# Charge and Grease at a Helical Surface: Mutations in a Three-Helix Minibinder Against a *Kaistella carnis* Glyoxalase

The target was a glyoxalase from *Kaistella carnis*, in a sequence that may cover only one domain of it. The site posed a mixed chemical problem. Two target helices supplied many charged and polar side chains, with arginines and lysines outnumbering the acids. Beside them ran a loop whose short greasy stretch was flanked by acidic residues. A binder therefore had to pair charges of both signs and still find enough nonpolar surface to bury.

The structures and the effects on binding were all computed with a structure prediction model; nothing here was measured.

Target sequence: MITKLDLRETLDIPVLENSTEVENFQNQTLRPILKLQNDHFVTLFESYAKRQKSDYDTLSGAKKRTFIEISLQKDMVLKNTFIGMTIGLFTSEELAVYAAQHKDYNRRIVTMIIERLKSHTQS

Starting minibinder sequence: HVTFAEVRERIDRVADEMAERGVHSRALDDRLDDAAWAFADVQFRSGGGDPDEETQRVLRVLAALLERLLREVRQ

The predicted pose of the binder on its target:
């Protein structure tokens, strides 16, 4: 059964073969939730960034992307807020899957949020 | 031979060009987000190592897709 290829044929993105349980959860559960909340992450991060650095909006794209990465790596309150926003939308079954490998899923959640924020570094 | 660094740089360039030109739409945002998602996905699979053949195939497709996206943003 080739369901993942069917899901991606309209996106022009190749599908990795032999997906693991973690990769399946990432692509089938995390991706829709992160996409749903994208505007919330962007808005909250921009508010945070302006409080921390008043000239954030004037930074180059490269400097904004560096600030995004450092902030989400070093500010535990910010990081845990975004993780909580994500896992708060899980069903009970999804939460059980997450809890069994929470460290790996947290790393993936944070990395994926960083990538989404980096893609939205508008003035 | 396409590297993770080269795809990362193209993602960043597309985002910069969209911001500099003020060119945004849901369709462009979705396509860039999809590319960034696929990039992160293959990075996780590689675990910080050199890309294998399957990952190289994905990176080459992403590089081409991002170059096409960049041309559309510049129009």
């Amino acid at each position: 059964m080739i369901t993942k290829l069917d899901l991606r044929e309209t996106l022009d993105i190749p599908v990795l073969e032999n997906s693991t349980e973690v990769e399946n959860f990432q692509n089938q559960t995390l991706r829709p939730i992160l996409k749903l909340q994208n505007d919330h992450f962007v808005t909250l991060f921009e508010s945070y960034a302006k409080r921390q650095k008043s000239d954030y909006d004037t930074l180059s794209g490269a400097k904004k992307r560096t600030f995004i990465e450092i902030s989400l790596q070093k500010d535990m309150v910010l990081k845990n807020t975004f993780i909580g926003m994500t896992i708060g939308l899980f069903t009970s079954e999804e939460l059980a899957v997450y809890a069994a490998q929470h460290k790996d899923y947290n790393r993936r959640i944070v990395t994926m949020i960083i990538e989404r924020l980096k893609s939205h570094t508008q003035s | 031979h396409v590297t993770f660094a080269e795809v990362r740089e193209r993602i960043d360039r597309v985002a910069d060009e969209m911001a500099e030109r003020g060119v945004h739409s849901r369709a462009l945002d979705d396509r860039l987000d999809d590319a960034a998602w696929a990039f992160a996905d293959v990075q996780f699979r590689s675990g910080g190592g050199d890309p294998d053949e399957e990952t190289q195939r994905v990176l080459r497709v992403l590089a081409a897709l991002l170059e096409r996206l960049l041309r559309e943003v510049r129009q």

The starting binder was a bundle of three helices. In its modelled complex, Asp12 and Asp16 on helix 1 faced the target's Arg65. Helix 2 ran across the middle of the site, where Trp37 and Phe44 packed on target side chains and several acids and an arginine paired with opposite charges. Helix 3 lay along the target's loop, from Asp12 to Glu17. Each mutant below was built on the working design of the moment, which changed only when a mutant was predicted to bind better.

## The first loop and the middle of helix 2

The first mutant carried His24Tyr/Phe44Leu. Its predicted binding was about the same as that of the starting design, which remained the working design. In the loop between helices 1 and 2, His24 had hydrogen-bonded to the target's Gln122; Tyr24 packed on Thr121 and Gln122 instead. On helix 2, Phe44 had packed on the target's Arg107, Arg108, Thr111 and Met112, whereas Leu44 kept only Arg108 and Thr111. Nearby, the binder's Asp34 lost its salt bridge with Arg31. Leucine is smaller than phenylalanine but still greasy, which may be why the swap was tolerated in this pair.

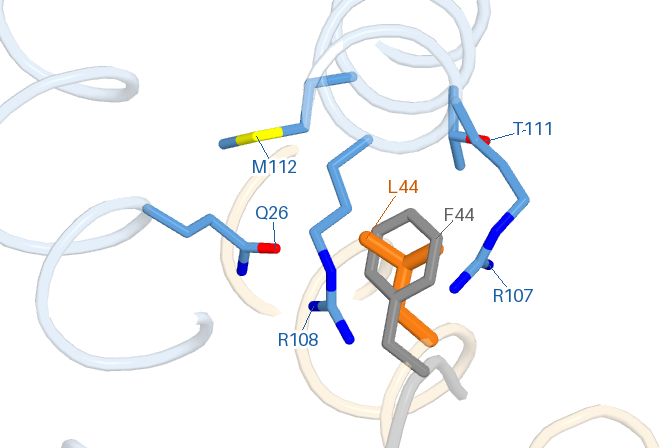
Phe44Leu in close-up, with the old side chain in gray, the new one in orange, and the target's Gln26, Arg107, Arg108, Thr111 and Met112 in blue. Only one of the repeated predictions is pictured each time, with dashes for its possible hydrogen bonds; some don't hold up in repeat predictions, and the text doesn't count them.

The next mutant combined Asp16Trp/Val42Ile. It was predicted to diminish binding severely, and the working design stood. Asp16, on helix 1, had formed a salt bridge with the target's Arg65, and Val42, on helix 2, had packed on Leu16. The model gave no reliable placement for the mutant, so its new contacts could not be read. Tryptophan carries no charge to pair with an arginine, a likely part of the problem, though the two mutations were not separated.

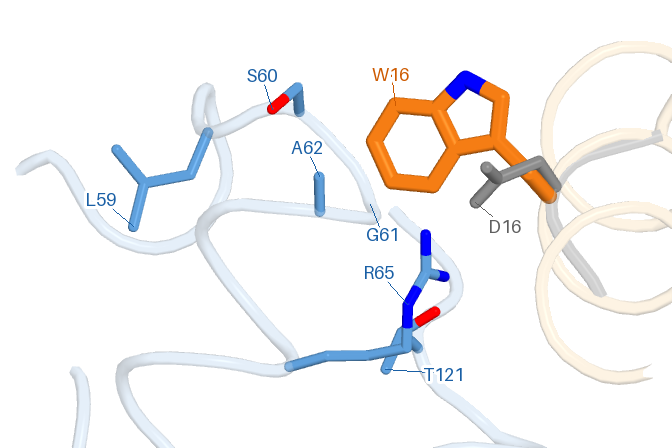
Asp16Trp, laid onto the earlier design's pose, near the target's Leu59, Ser60, Gly61, Ala62, Arg65 and Thr121.

Phe44Ala/Arg45Met followed, both on helix 2. Here too the modelled interaction became far weaker, and the mutant was set aside. Phe44 had covered the target's Arg107, Arg108, Thr111 and Met112. Its neighbor Arg45 had packed on Leu16, hydrogen-bonded to the backbone of Glu17 and formed a salt bridge with Glu23. Again the complex was not placed with confidence. The pair removed both a large nonpolar group and a positive charge that had faced acids, and either loss could have contributed.

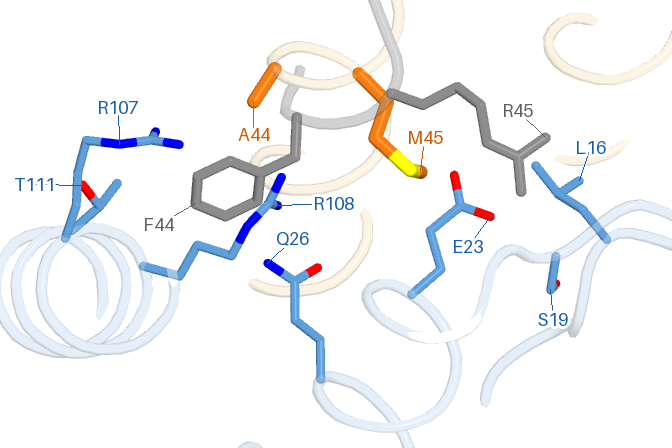
Arg45Met and Phe44Ala near the target's Leu16, Ser19, Glu23, Gln26, Arg107, Arg108 and Thr111.

## The aromatic of helix 2 and the start of helix 3

Trp37Phe was then made by itself, at the center of helix 2. Binding was predicted to be weaker, and tryptophan stayed in the working design. Trp37 had packed on the target's Gln26, Leu30, Arg31, Leu34 and Met112 and hydrogen-bonded to Asn27. Phe37 kept its packing on Gln26, Arg31 and Met112 but lost the two leucines and the hydrogen bond. The binder's Ala40 and Phe44 also came away from Met112. The smaller ring, with no polar group, probably could not replace all that tryptophan had done in this setting.

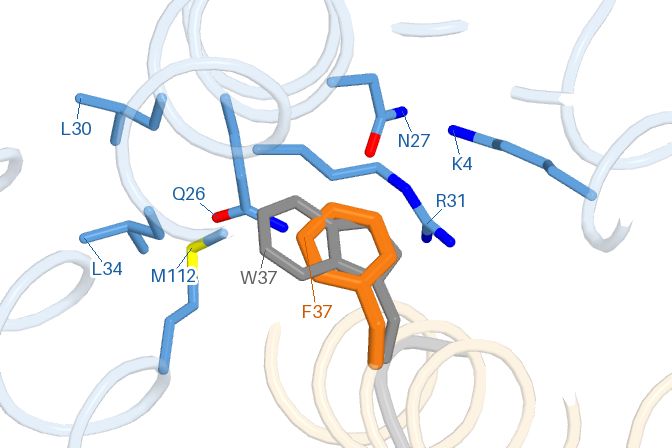
Trp37Phe near the target's Lys4, Gln26, Asn27, Leu30, Arg31, Leu34 and Met112.

On helix 3, the next mutant joined Glu54Gln/Leu65Phe. The modelled interaction got weaker, and neither mutation was kept. Glu54 had packed on the target's Leu16 and Glu17 and hydrogen-bonded to the backbone of Glu17, although its negative charge sat close to that of Glu17. Gln54 kept the hydrogen bond and the packing on Glu17 but lost Leu16. Phe65 lost the contact that Leu65 had made with the target's Asp12. Farther off, Trp37 lost its hydrogen bond to Asn27, and Val42 its packing on Leu16. Removing the like charge did not bring a net gain in this pair, but the cost could not be assigned to one mutation.

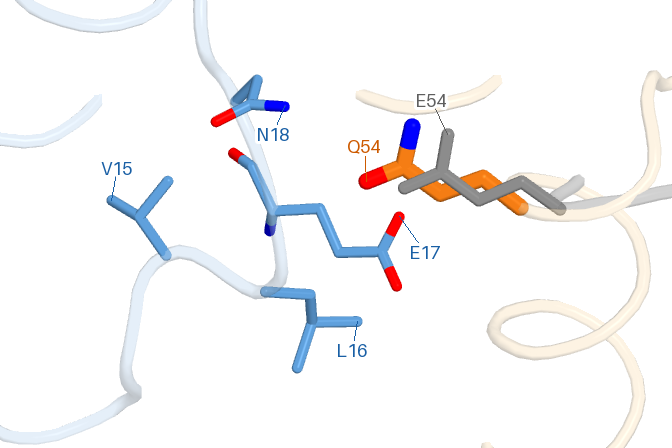
Glu54Gln near the target's Val15, Leu16, Glu17 and Asn18.

Asp29Gln/Trp37Phe returned to helix 2. Its predicted binding was roughly level with the working design, which was retained. Asp29 had only packed on the target's His120. Gln29 kept that packing and added hydrogen bonds to His120 and to the backbone of Ser119. Phe37 packed on Gln26, Asn27, Arg31 and Met112, again without the two leucines or the hydrogen bond to Asn27. Since Trp37Phe by itself had been predicted to weaken binding, the new polar contacts of Gln29 may have offset that cost.

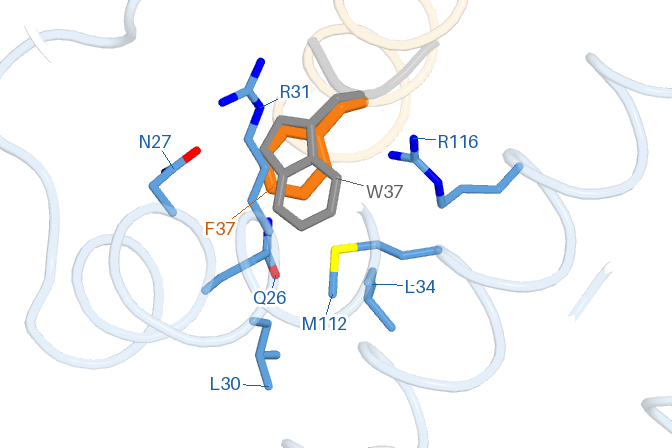
Trp37Phe, from the mutant that also carried Asp29Gln, near the target's Gln26, Asn27, Leu30, Arg31, Leu34, Met112 and Arg116.

Glu54Ala tested the start of helix 3 without a partner. It was predicted to diminish binding, and Glu54 was kept. Alanine reached nothing on the target steadily, so the packing on Leu16 and Glu17 and the hydrogen bond to the Glu17 backbone all disappeared. The binder's Ala40 also lost Met112. The simplest inference is that the longer, polar side chain earned its place despite lying near another acid.

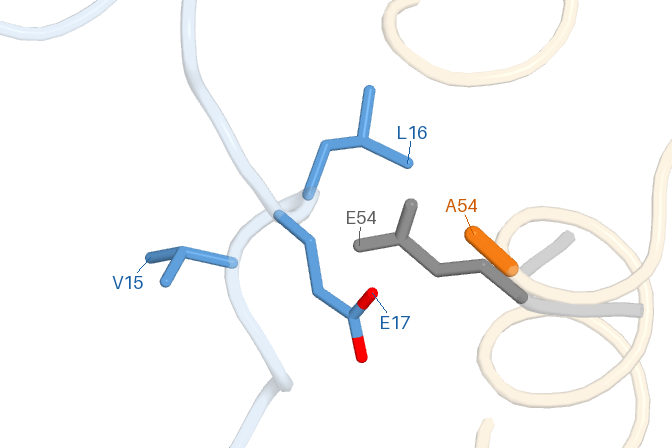
Glu54Ala near the target's Val15, Leu16 and Glu17.

## The second loop and its two flanks

Gly47Glu placed an acid in the loop between helices 2 and 3. The modelled strength was essentially unchanged, and glycine remained. Gly47 had made no steady contact with the target, while Glu47 formed a salt bridge with Arg107. Elsewhere, the binder's Asp34 lost its salt bridge with Arg31, and Trp37 lost its packing on Gln26 and its hydrogen bond to Asn27. These losses may have cancelled the benefit of the new charge pair.

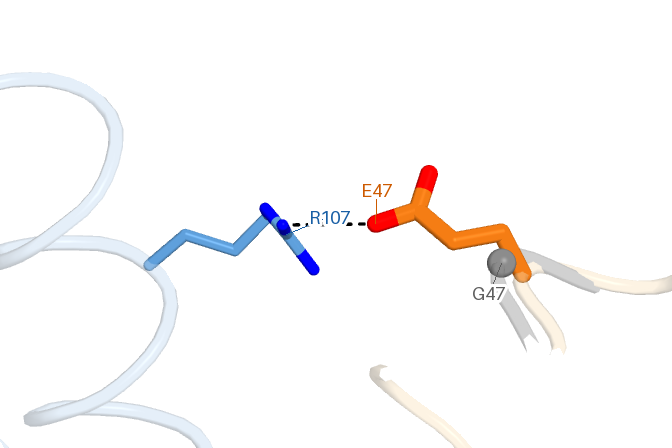
Gly47Glu near the target's Arg107.

The next mutant, Phe44Ser/Glu54Tyr, changed the residues on either side of that loop. The modelled interaction was much weaker, and the working design was unchanged. Phe44 had packed on the target's Arg107, Arg108, Thr111 and Met112, and Glu54 had gripped the loop at Leu16 and Glu17. The model again offered no dependable pose. Serine is small and polar, so it probably could not fill the space left by phenylalanine; how much Tyr54 added to the damage is unknown.

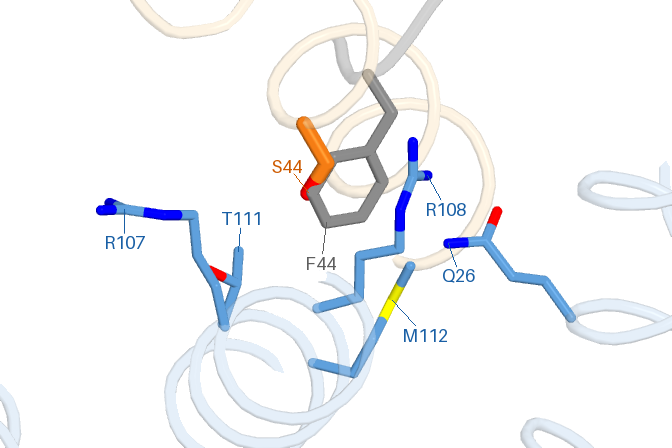
Phe44Ser near the target's Gln26, Arg107, Arg108, Thr111 and Met112.

## Helix 1 and helix 2 against the target's C-terminal helix

Ala15Leu/Phe44Leu changed one position on each of the first two helices. It was predicted to boost binding greatly and became the new working design, carrying both leucines forward. Ala15 had packed on the target's Ser119, and Leu15 did the same. Leu44 kept all four of the contacts that Phe44 had made: Arg107, Arg108, Thr111 and Met112. The binder's Asp33 gained a salt bridge with Arg31 but lost its hydrogen bond to His120. These modest changes do not explain so large a gain. The larger nonpolar side chain at position 15 may have buried more surface, but the pair was not taken apart.

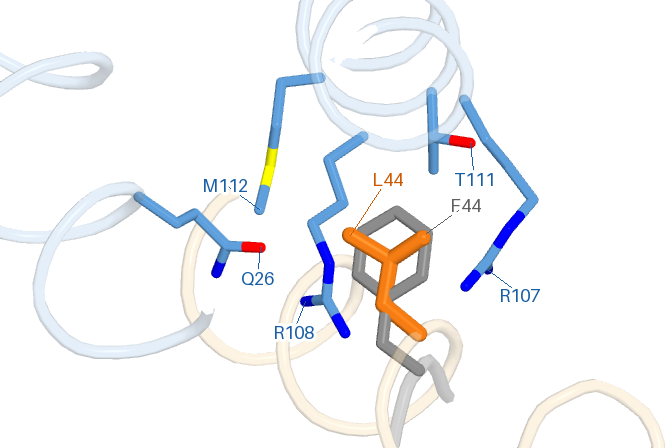
Phe44Leu, from the mutant that also carried Ala15Leu, near the target's Gln26, Arg107, Arg108, Thr111 and Met112.

Ile11Phe/Trp37Phe came next. The modelled interaction got stronger, and both phenylalanines entered the working design. On helix 1, Ile11 had made no steady contact with the target; Phe11 packed on Ser119. The binder's Leu15 and Met18 now also packed on Gln122. Phe37 packed on Asn27, Arg31 and Met112, having given up Gln26, Leu34 and the hydrogen bond to Asn27. Trp37Phe had been unfavorable by itself in the starting design, so the new aromatic contact at position 11 may have more than repaid it, although Ile11Phe was never tested separately.

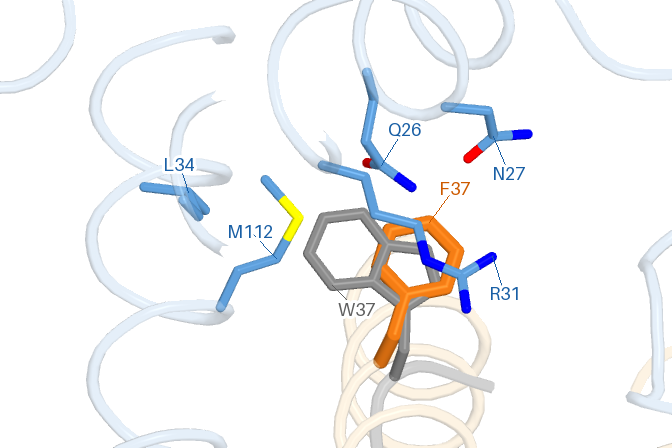
Trp37Phe, from the mutant that also carried Ile11Phe, near the target's Gln26, Asn27, Arg31, Leu34 and Met112.

The following mutant was Leu15Lys/Arg31Gln. Its predicted binding fell sharply, and Leu15 and Arg31 were restored. Leu15 had packed on the target's Arg65, Ser119 and Gln122. Lys15 kept Ser119, adding a hydrogen bond to its backbone, but lost the other two. The binder's Phe11 also lost Ser119, and Met18 and Ala19 lost Gln122. At position 31 the change was small: the original arginine had scarcely met the target's Leu11, and Gln31 packed on it. A positive charge near Arg65 and Lys118 was probably unwelcome, though the mutations were tested only together.

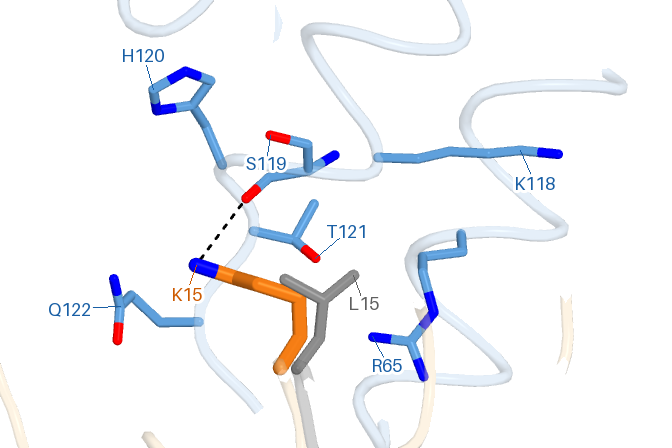
Leu15Lys near the target's Arg65, Lys118, Ser119, His120, Thr121 and Gln122.

## Helix 3 along the target's loop

Val58Ile/Val61Leu altered two nonpolar positions on helix 3. Binding was predicted to stay about the same, so the valines remained. Val58 had packed on the target's Pro14 and Leu16, and Ile58 kept only Leu16. Val61 had packed on Pro14, a contact that Leu61 did not hold. The binder's Arg57 also lost its hydrogen bond to the backbone of Val15. Both replacements stayed nonpolar, which may account for the small net effect, but the extra bulk won no new contact.

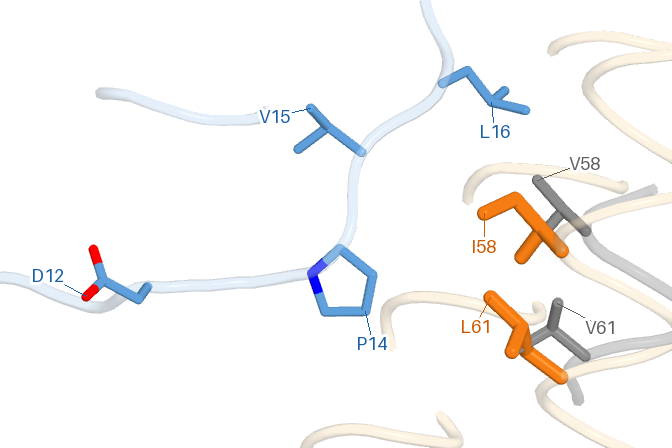
Val58Ile and Val61Leu near the target's Asp12, Pro14, Val15 and Leu16.

Leu44Phe/Val61Ala paired a return to phenylalanine on helix 2 with a smaller residue on helix 3. It was predicted to diminish binding by a wide margin, and the working design kept Leu44 and Val61. Phe44 still packed on the target's Arg107, Arg108 and Thr111, just as Leu44 had, and Ala61 still touched Pro14. The binder's Leu15 lost Gln122 and Phe39 lost Glu115, while Asp34 exchanged Ile13 for Leu11 and a salt bridge with Lys35. The contacts do not account for the size of the drop, nor do they show which mutation caused it.

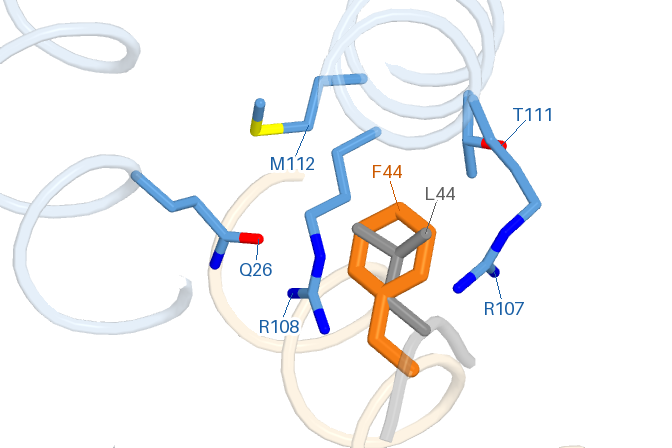
Leu44Phe near the target's Gln26, Arg107, Arg108, Thr111 and Met112.

Arg71Ala was made near the end of helix 3. The model predicted no real change in binding, and arginine was retained. Arg71 had made only a marginal contact with the target's Ile2, and Ala71 made none. With so little to lose, a neutral result was unsurprising.

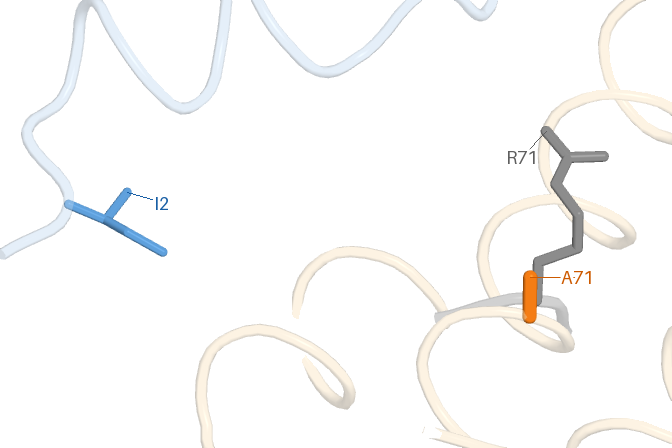
Arg71Ala near the target's Ile2.

## The polar face of helix 1 and the start of helix 2

Asp12Trp replaced an acid on helix 1 with a large aromatic. The modelled interaction became far weaker, and Asp12 stayed. The aspartate had packed on the target's Arg65 and formed a salt bridge with it. Trp12 kept the packing but not the charge pair. The binder's Arg8 also lost its salt bridge with Glu115, and Leu15 its packing on Arg65. The lost negative charge was the likeliest cause, since contact with Arg65 by itself did not rescue the mutant.

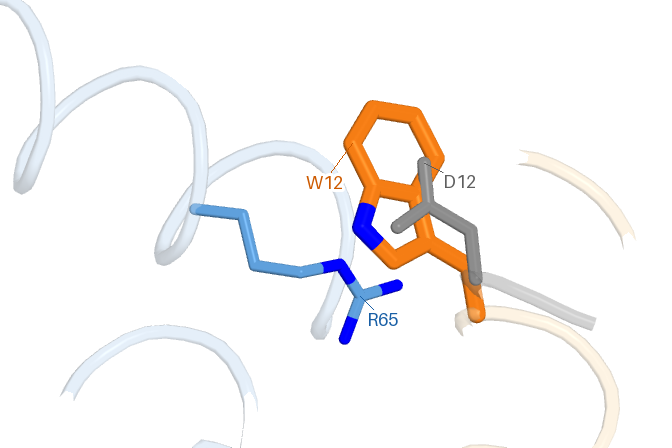
Asp12Trp near the target's Arg65.

Asp29Gln was then made without a partner, in the design that already held Phe11, Leu15, Phe37 and Leu44. It was predicted to boost binding, and Gln29 was carried forward in a new working design. Here Asp29 had met the target only weakly, at Gln122. Gln29 formed hydrogen bonds with His120, Gln122 and the backbone of Ser119, and packed on His120. The binder's Asp33 gained a hydrogen bond to Ser119, while Leu15 lost Gln122. An uncharged polar side chain probably suited this patch of polar groups better than an acid did.

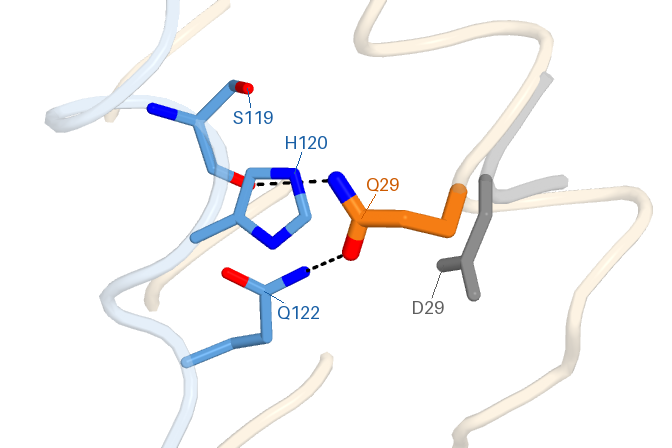
Asp29Gln near the target's Ser119, His120 and Gln122.

Ala27Lys/Arg31Ile probed two further positions on helix 2. Predicted binding held steady, and neither mutation was adopted. Neither Ala27 nor Lys27 made a steady contact with the target. Arg31 had made none either, whereas Ile31 packed on the target's Leu7. In addition, the binder's His24 gained packing on Ser123. Both positions appeared to lie at the edge of the interface, where such changes probably mattered little.

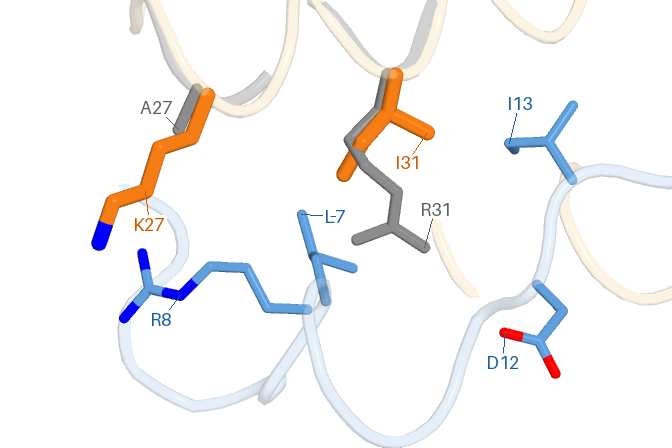
Arg31Ile and Ala27Lys near the target's Leu7, Arg8, Asp12 and Ile13.

Leu15Tyr/Thr55Tyr put a tyrosine on helix 1 and another on helix 3. The pair was predicted to diminish binding drastically, and the working design was left as it was. Leu15 had packed on the target's Arg65 and Ser119; Tyr15 packed on both and on Lys118 as well. Thr55 had grazed Leu16, and Tyr55 made no steady contact. The whole pose shifted, and the binder's Phe11 lost Ser119 while Asp41 and Val42 lost Leu16. Added bulk may have forced the shift, but which tyrosine was responsible was not resolved.

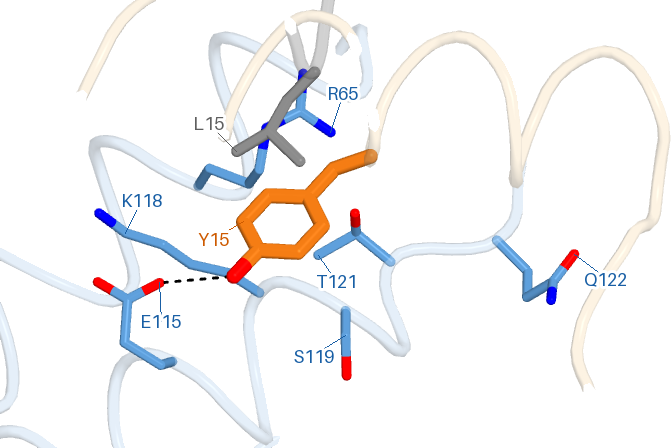
Leu15Tyr near the target's Arg65, Glu115, Lys118, Ser119, Thr121 and Gln122.

The strongest predicted binder was therefore the mutant completed by Asp29Gln. It differed from the starting design by Ile11Phe/Ala15Leu/Asp29Gln/Trp37Phe/Phe44Leu, and its modelled interaction was far stronger.

Final sequence: HVTFAEVRERFDRVLDEMAERGVHSRALQDRLDDAAFAFADVQLRSGGGDPDEETQRVLRVLAALLERLLREVRQ

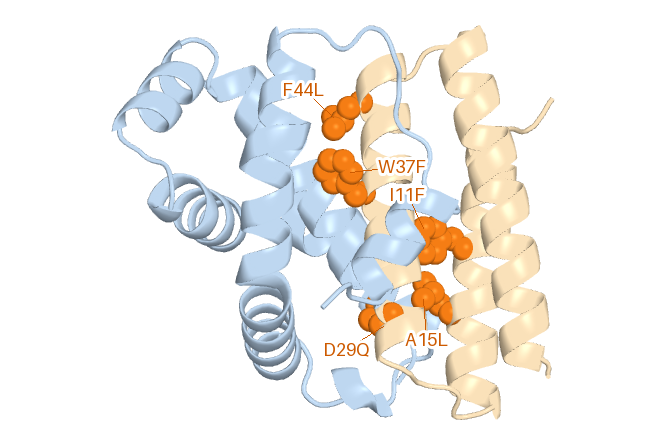
The whole final complex, with the target in pale blue, the binder in pale orange, and the side chains that differ from the start shown as orange spheres.

## What this site asks of a binder

On helix 1, the predictions favored an acid at position 12 to pair with the target's Arg65. Asp16 made the same pairing, and the mutant that lost it fared badly, though Val42 had changed too. Between these acids, leucine at position 15 was the favored residue: both mutants that replaced it, with lysine or tyrosine, were much weaker, each alongside a second mutation. Phenylalanine at position 11 appeared only in a favorable pair, so its own share remained open.

On helix 2, glutamine at position 29 had the clearest support, with hydrogen bonds to the end of the target's C-terminal helix. Position 44 called for a sizeable nonpolar side chain. Alanine and serine there came with severe losses, and leucine was favored over phenylalanine in the later design, always in mutants with a second change. Position 37 depended on its surroundings: tryptophan was better in the starting design, while phenylalanine served well alongside Phe11. Arg45, placed to meet Glu17 and Glu23, seemed worth keeping.

On helix 3, Glu54 was best left alone, since alanine alone weakened the modelled interaction and no other replacement helped. Small nonpolar residues at positions 58 and 61 sufficed against Pro14 and Leu16. Positions 27, 31 and 71 offered little to gain from the changes tried. Overall, the predictions favored keeping the acids that face Arg65, filling the center with nonpolar side chains of moderate size, and using neutral polar groups near His120. They warned against trading a paired charge for an aromatic ring, and against putting a positive charge or a bulkier ring at position 15.